# Designing a nanobody against a bacterial DUF4143 domain-containing protein

The target, a bacterial DUF4143 domain-containing protein: MVSAPEGTHASYWRTSGGAEIDLLLELPVGERWAIEIKRSLAPSPSRDFHKACDDLKPQHRFVVYPGSERFPVRAGAEAIPPVILAAELTALRK

The starting nanobody, numbered sequentially along its chain: DVQLQESGGGLVQAGGSLRLSCAASGSTSSILSMGWWRQAPGKEREFVARILLYVIPELADSVKGRFTISIDSAENTLALQMNRLKPEDTAVYYCFADAERRYWGQGTQVTVSS

A model of the two together, with the target as the first chain:
Amino acid sequence: MVSAPEGTHASYWRTSGGAEIDLLLELPVGERWAIEIKRSLAPSPSRDFHKACDDLKPQHRFVVYPGSERFPVRAGAEAIPPVILAAELTALRK
Amino acid sequence: DVQLQESGGGLVQAGGSLRLSCAASGSTSSILSMGWWRQAPGKEREFVARILLYVIPELADSVKGRFTISIDSAENTLALQMNRLKPEDTAVYYCFADAERRYWGQGTQVTVSS
């Protein structure tokens, strides 16, 4: 099984106001990674994602998309290809 | 574009095991998730399992504890280990990959006899 660090919990997050995060990772050291998943090659994080992240205050905000390069986007988020995000998670396993 | 090739289906007695494989080729670096759906005759297609972002497995409640999903990210080969098979697991199993759109394999038949 390919996996993130042991003890990592994955969930979807939805506020009562309808804001949502497609994937919230809770790592064993207490870090939270908020992830929005887009199919666009020109990704932009949604307003709902930003609102949910303002409430959650995650350590990392990612917009995962089917491109080839990572780059910063608005509000402290990073656009990131899935293979690069996977490599980041795998690297946290010691 | 992504092309998917399934293998490993067949006939097995109840209680037995099978391992399905799905090899992805083409623009595989853009794959957001890979997984399996199944469809029995006369029934709607049913989610079985997926791996999101190469590292996060999700399994349907009906197969948890019996099926295990894994991916070799270097080879982009998805595997579904199916243990303690039951007649109700009989279906055509379809591999899928989500990238800019969803891609499907042609399906592989799994038949579990009682």
């Amino acid at each position: 099984m390919v996996s993130a660090p042991e003890g990592t919990h994955a969930s979807y997050w939805r506020t009562s106001g309808g804001a949502e995060i497609d994937l919230l990772l809770e790592l064993p050291v207490g870090e939270r990674w908020a992830i929005e998943i887009k199919r666009s090659l020109a990704p932009s994080p949604s307003r709902d994602f930003h609102k949910a992240c303002d409430d959650l205050k995650p350590q990392h905000r990612f917009v995962v998309y089917p491109g080839s390069e990572r780059f910063p986007v608005r509000a402290g988020a990073e656009a990131i290809p899935p293979v690069i995000l996977a490599a980041e998670l795998t690297a946290l396993r010691k | 574009d992504v092309q998917l090739q399934e293998s490993g289906g067949g006939l097995v007695q109840a209680g037995g095991s099978l391992r399905l494989s799905c090899a992805a080729s083409g623009s595989t670096s853009s794959i957001l998730s890979m997984g399996w759906w199944r469809q029995a005759p006369g029934k709607e297609r049913e989610f079985v399992a997926r791996i999101l972002l190469y590292v996060i497995p999700e399994l349907a409640d009906s197969v948890k504890g019996r099926f295990t999903i894994s991916i070799d990210s270097a080879e982009n080969t998805l595997a579904l280990q199916m243990n303690r098979l039951k007649p109700e697991d009989t279906a055509v199993y379809y591999c899928f990959a989500d990238a800019e759109r969803r891609y499907w394999g042609q399906g592989t038949q799994v038949t579990v006899s009682s």

Every structure and binding outcome described here comes from computational prediction, not from measurement.

## CDR2 and the target's helix

What happens with histidine in place of Tyr54 and serine in place of Glu58, both in the binder's CDR2? The variant is predicted to bind worse than the starting design, and it has no reliable docked position. Tyr54 rests on the target's helical Pro82, Val83 and Ala86, while Glu58 has no regular partner. A smaller, more polar ring may suit that nonpolar surface less well, though either substitution could be responsible.

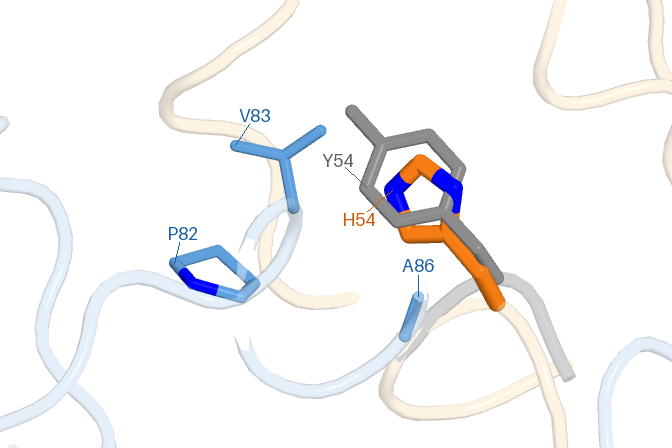
Histidine in place of Tyr54 near the target's Pro82, Val83 and Ala86, with the old side chain gray, the new one orange and target residues blue. Each close-up shows one of several predicted models, with close polar atoms joined by dashes; a bond that most other predictions lack is treated as absent in the text.

How does the binder respond to threonine in place of Pro57? Predicted binding is essentially unchanged. Neither residue makes steady contact with the target, which may explain the indifference. The starting design remains the current lead.

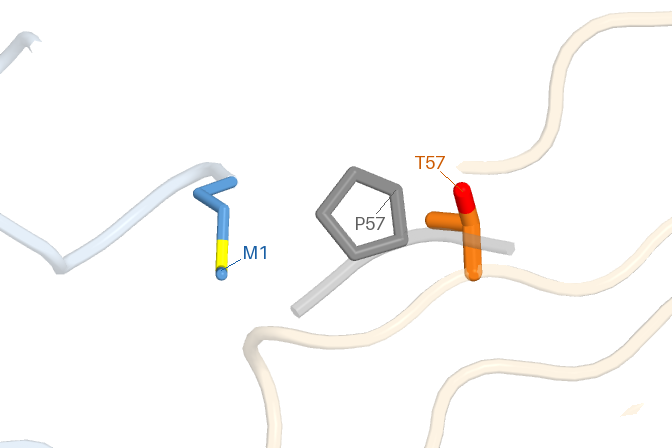
Threonine in place of Pro57, with the target's Met1.

And with proline in place of Glu58, one position along? This is expected to hurt, and the model cannot place the binder with confidence. Since Glu58 has no lasting target contact, lost contacts do not explain the result. Proline might constrain the backbone awkwardly.

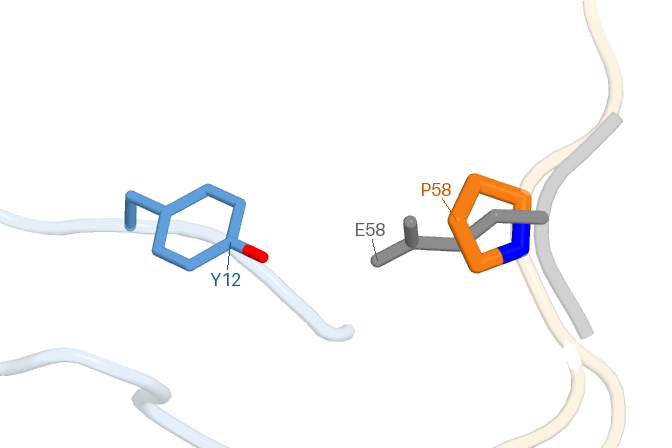
Proline in place of Glu58, overlaid on the earlier pose, with the target's Tyr12.

## CDR1 and the surface around the target's Pro66 and Val83

What does glycine in place of Ser29 do in CDR1? The variant is predicted to bind better and becomes the current lead. Ser29 only grazes the target's Pro82 and Val83, whereas Gly29 forms a hydrogen bond between its own backbone and that of Val83. Without a side chain, the loop can probably approach more closely. The binder's Ser30 also gains a hydrogen bond to the backbone of the target's Gly67, and the binder's Ile56 reaches the target's Ala10, although Tyr54 loses touch with Val83.

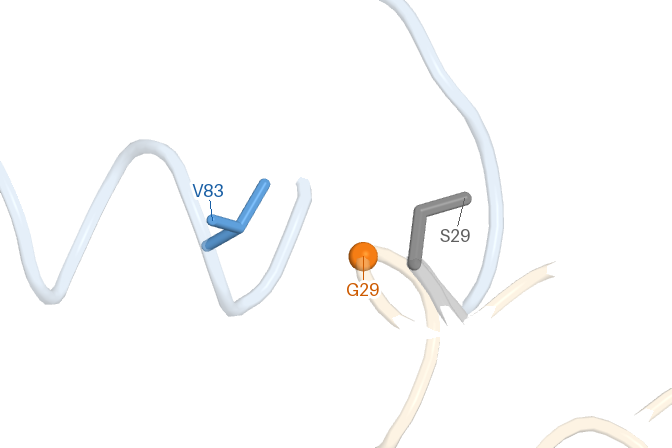
Glycine in place of Ser29, with the target's Val83.

Suppose the binder has asparagine in place of Ser30 and lysine in place of Leu32? Predicted binding is sharply reduced, with no dependable arrangement of the complex. In the current lead, Ser30 hydrogen-bonds to the backbone of the target's Pro66 and Gly67, and Leu32 sits against the target's Ile37, Val64, Tyr65 and Pro82. Burying a charge among those residues would be costly, but the asparagine may contribute too.

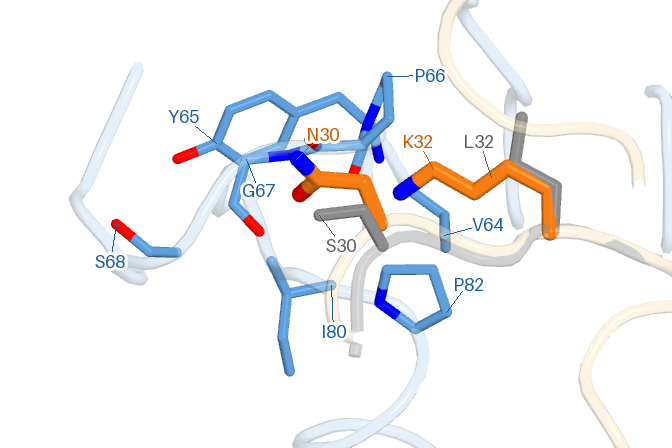
Asparagine in place of Ser30 and lysine in place of Leu32, overlaid on the earlier pose, with target residues including Val64 to Ser68 and Pro82.

What about tyrosine in place of Gly29, together with threonine in place of Leu53 in CDR2? The pair scores far below the current lead and leaves the docking uncertain. A large ring could obstruct the close backbone approach to the target's Val83, while threonine brings a hydroxyl to where leucine meets the target's nonpolar Val64. The two effects cannot be separated here.

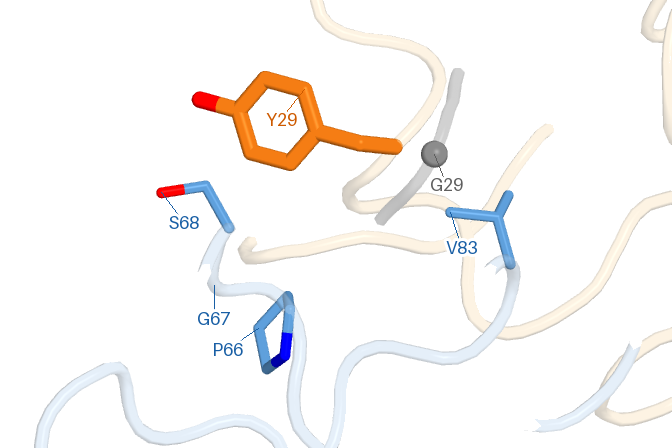
Tyrosine in place of Gly29, with the target's Pro66, Gly67, Ser68 and Val83.

How does histidine in place of Ser30 fare on its own? It is predicted to be strongly deleterious, and no trustworthy binding mode emerges. Serine fits against the target's Pro66 and bonds to the backbone there and at Gly67. A histidine ring is probably too bulky for that space.

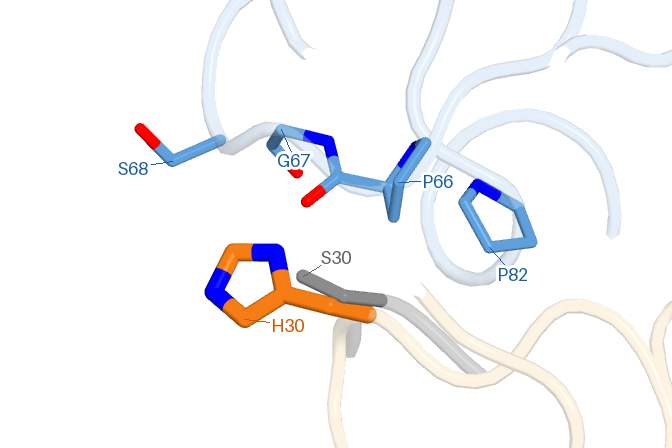
Histidine in place of Ser30, with the target's Pro66, Gly67, Ser68 and Pro82.

## The target's strands and Arg39

What follows from serine in place of Leu53, with valine in place of Arg101 in CDR3? The variant is predicted to bind much worse, and its position on the target is unresolved. The binder's Leu53 leans on Val64 in a target strand, whereas its Arg101 only brushes the target's Arg39. Losing the hydrophobic contact seems the likelier cause, although neither substitution is tested alone.

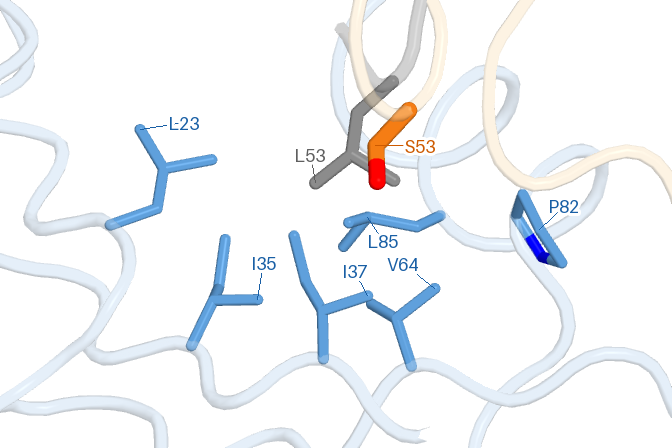
Serine in place of Leu53, with target residues including Ile35, Ile37, Val64 and Leu85.

What is the effect of tyrosine in place of Asp98, also in CDR3? Predicted binding is reduced, and the complex is no longer confidently modelled. Asp98 lies against the target's Arg39 and forms a salt bridge with it. Tyrosine is larger and uncharged, so the loss of that pairing is a plausible reason.

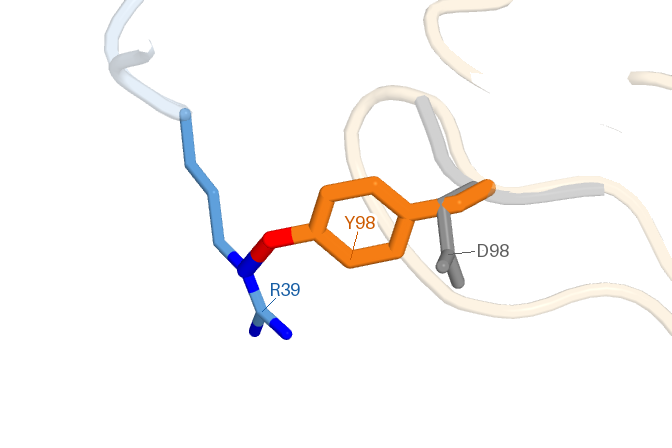
Tyrosine in place of Asp98, with the target's Arg39.

How does the binder do with phenylalanine in place of Leu32 and glycine in place of Leu52? The combination is expected to hurt considerably and yields no convincing docked structure. Both leucines touch the target's Ile37. Phenylalanine may crowd that patch from one side while glycine leaves a gap on the other.

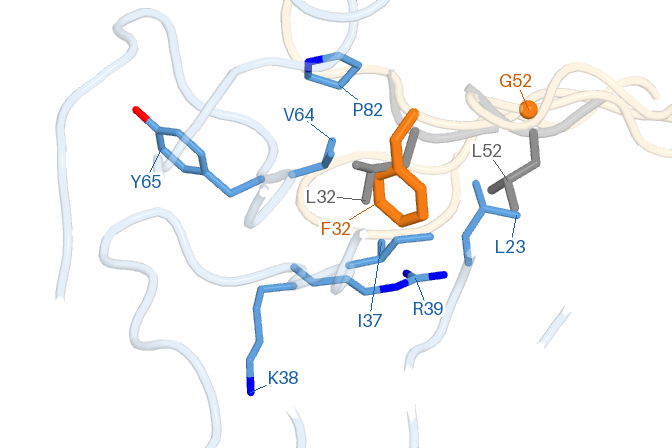
Phenylalanine in place of Leu32 and glycine in place of Leu52, overlaid on the earlier pose, with target residues including Leu23, Ile37, Val64 and Tyr65.

And with threonine in place of Leu32 and methionine in place of Leu52? This variant scores below the current lead, again without a secure placement. Methionine stays hydrophobic, but threonine is shorter and more polar than leucine and may cover the target's Ile37, Val64, Tyr65 and Pro82 less well. Either change could account for the result.

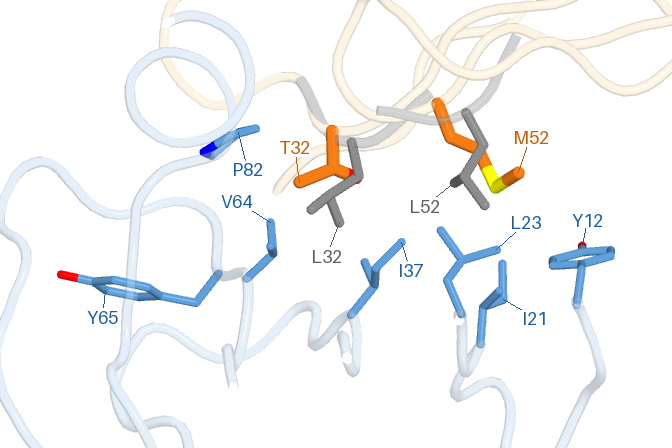
Threonine in place of Leu32 and methionine in place of Leu52, with target residues including Leu23, Ile37, Val64 and Tyr65.

What comes of proline in place of Ile31 in CDR1 and serine in place of Ala99 in CDR3? Predicted binding is improved, and the current lead now carries both. Pro31, like the isoleucine, scarcely meets the target's Pro82. Ala99 only skims the target's Arg39 and Pro66, but Ser99 hydrogen-bonds to Arg39 through its backbone.

CDR1 also rearranges. The binder's Ser30 now bonds to the target's Pro66 and Gly67 backbone to backbone, and moves its packing from Pro66 to Pro82, while Gly29 gives up its bond to the target's Val83. Proline may steady this loop shape, but neither substitution can take the credit alone.

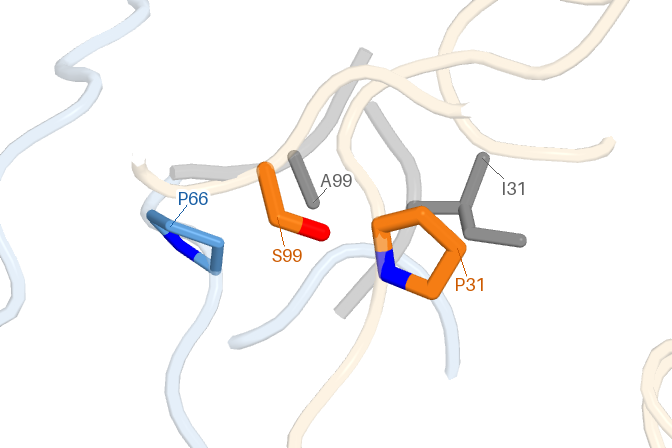
Proline in place of Ile31 and serine in place of Ala99, with the target's Pro66.

## Where CDR1 and CDR2 meet the target

In this setting, what does phenylalanine in place of Ser30 do? The variant is predicted to bind worse. Ser30 hydrogen-bonds with the backbone of the target's Pro66, Gly67 and Val83, whereas Phe30 simply rests on Ser68 and Val83. In the binder's CDR2, Leu53 loses the target's Pro82, and Tyr54 and Val55 lose the target's Val2, suggesting that the ring shifts the binder.

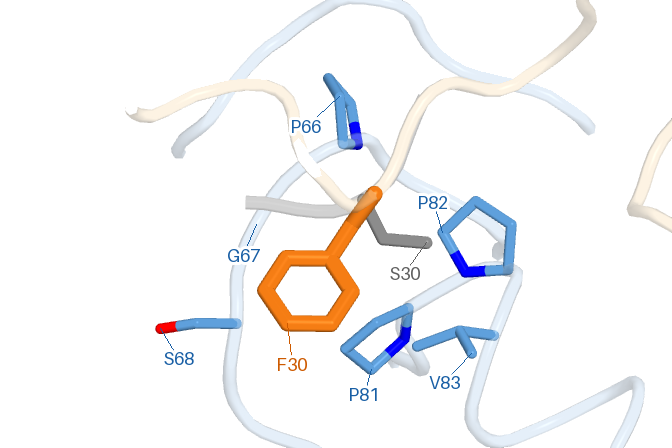
Phenylalanine in place of Ser30, with the target's Pro66 to Ser68 and Pro81 to Val83.

What if CDR2 has serine in place of Tyr54 and glycine in place of Val55? Predicted binding is greatly reduced, and the model finds no clear way to dock it. Between them, the original residues cover the target's Val2 and Ser3 and its helical Pro82, Val83, Ala86 and Leu89. Shrinking both probably removes too much nonpolar contact.

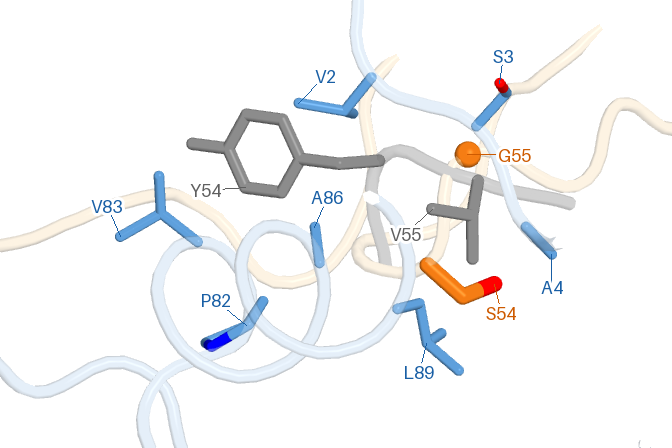
Serine in place of Tyr54 and glycine in place of Val55, overlaid on the earlier pose, with target residues including Val2, Pro82, Val83, Ala86 and Leu89.

How does tryptophan in place of Tyr54 compare? It is predicted to be deleterious. Tyrosine reaches the target's Val2, Pro82, Val83 and Ala86, but tryptophan keeps only Val83. The binder's Leu53 replaces Leu52 against the target's Ile37, and Asp98 loses its salt bridge to the target's Arg39. The larger ring apparently fits less well and disturbs distant contacts.

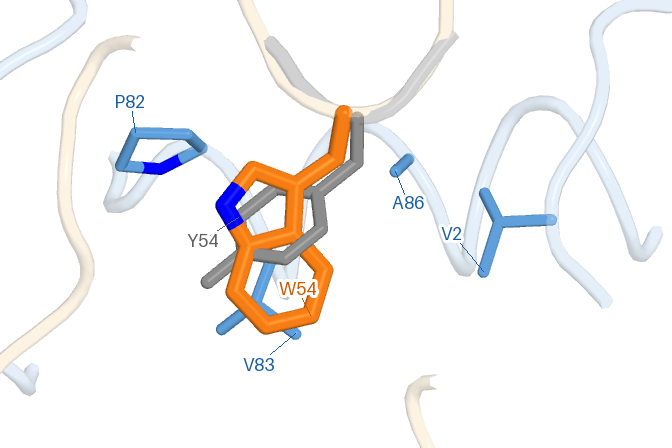
Tryptophan in place of Tyr54, with the target's Val2, Pro82, Val83 and Ala86.

What happens with glutamine in place of Ser30? The variant scores below the current lead. Gln30 still touches the target's Pro82 and Val83 but makes none of serine's hydrogen bonds. The binder's Val55 also parts from the target's Leu89, and Ser99 from the target's Arg39. Even a flexible, polar side chain seems too long here.

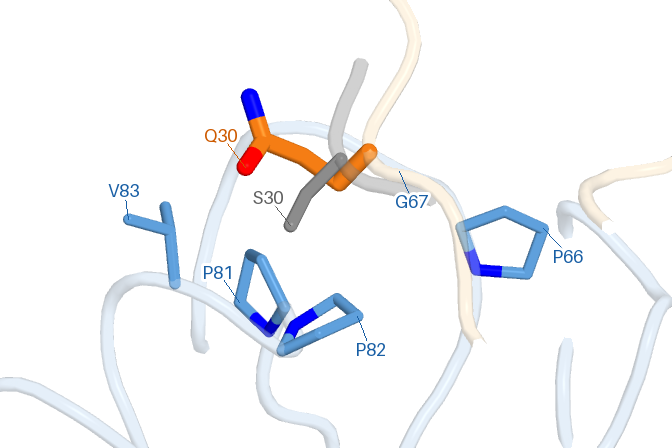
Glutamine in place of Ser30, with the target's Pro66, Gly67 and Pro81 to Val83.

What does tyrosine in place of Leu32 bring? It is expected to hurt. Leu32 nestles among the target's Ile37, Arg39, Val64, Tyr65 and Pro66, while Tyr32 rests on Ile37 and Pro82 and hydrogen-bonds to Arg39. The binder's Ser30 loses its backbone bonds to the target's Pro66 and Gly67, and Val55 loses Leu89. The new hydrogen bond apparently cannot make up for a poorer fit.

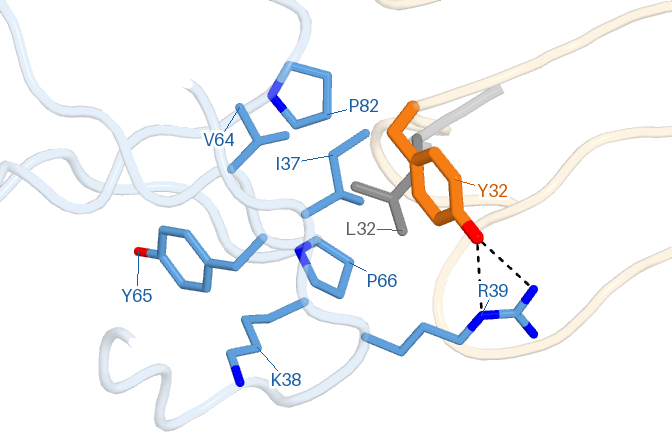
Tyrosine in place of Leu32, with target residues including Ile37, Arg39 and Val64 to Pro66.

And with alanine in place of both Ser30 and Leu32? Predicted binding is reduced. Ala30 touches only the target's Val83, without serine's hydrogen bonds, and Ala32 hardly reaches Ile37 and Pro82. The binder's Leu52, Val55 and Ser99 each lose a contact too. Vacating the space that Leu32 fills is a likely cause, though not an isolated one.

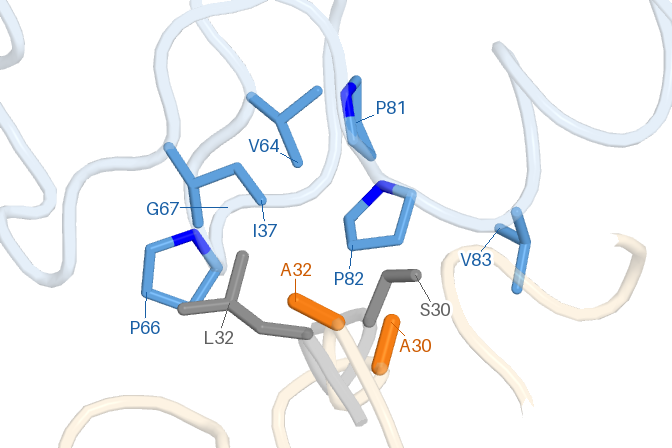
Alanine in place of Ser30 and Leu32, with target residues including Ile37, Val64, Pro66 and Val83.

What results from glycine in place of Ser30 and valine in place of Leu53? The variant is predicted to bind better and becomes the current lead. Gly30 gives up serine's hydrogen bonds and only grazes the target, but the binder's Gly29 regains its backbone bond to the target's Val83, and Thr28 settles against the target's Ser68. Val53 keeps the target's Val64 and exchanges Ile35 and Pro82 for Ile37 and Leu85, while the binder's Val55 lets go of Val2, Ser3 and Ala86. Two smaller residues may let the loops seat more snugly, though their separate contributions are unknown.

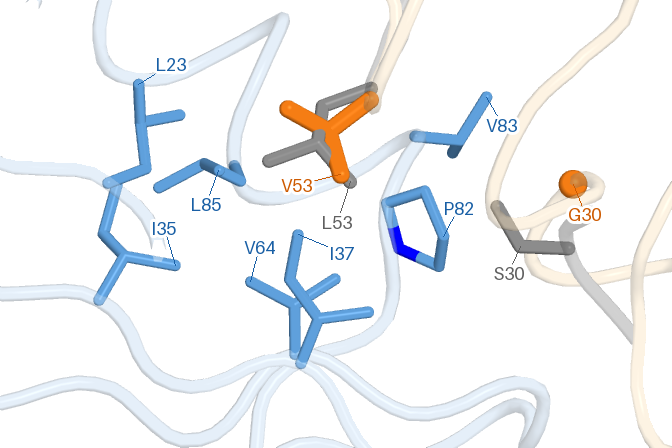
Glycine in place of Ser30 and valine in place of Leu53, with target residues including Ile37, Val64, Val83 and Leu85.

## The interface as a whole

The best design overall carries Gly29, Gly30, Pro31, Val53 and Ser99: DVQLQESGGGLVQAGGSLRLSCAASGSTGGPLSMGWWRQAPGKEREFVARILVYVIPELADSVKGRFTISIDSAENTLALQMNRLKPEDTAVYYCFADSERRYWGQGTQVTVSS

It is predicted to bind far better than the starting nanobody, with moderate confidence in the modelled interface.

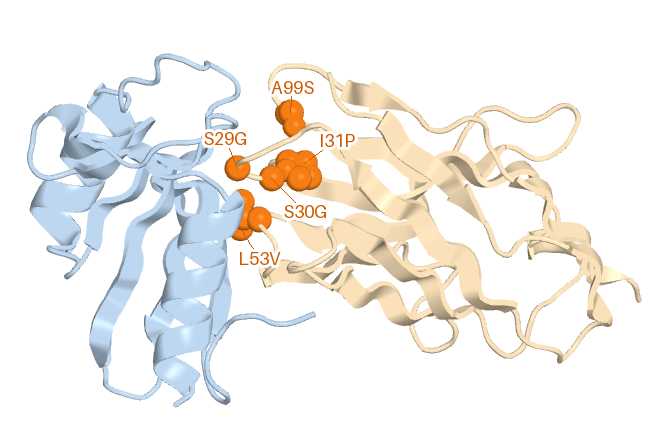
The final complex, with the target pale blue, the binder pale orange and the side chains that differ from the start as orange spheres.

The predictions favor medium-sized aliphatic side chains against the target's strands. The binder's Leu32, Leu52 and Val53 share the patch around the target's Ile37 and Val64, and Ile56 covers the target's Leu23. Tyrosine is the preferred residue among those tried at binder position 54, lying across the target's Pro82, Val83 and Ala86 and bonding through its backbone to Ser3.

In CDR1, the predictions favor very small residues at positions 29 and 30, which seem to let the backbone approach the target's Val83. Pro31 is favored in combination with Ser99, whose backbone bonds to the target's Arg39. Asp98 is preferred over tyrosine, although its salt bridge is not among the final design's steady contacts.

On these predictions, a binder should avoid bulk at position 30, tyrosine at 32, tryptophan at 54 and proline at 58. Paired substitutions also caution against polar residues at 32 and 53, and against shrinking 54 and 55 together.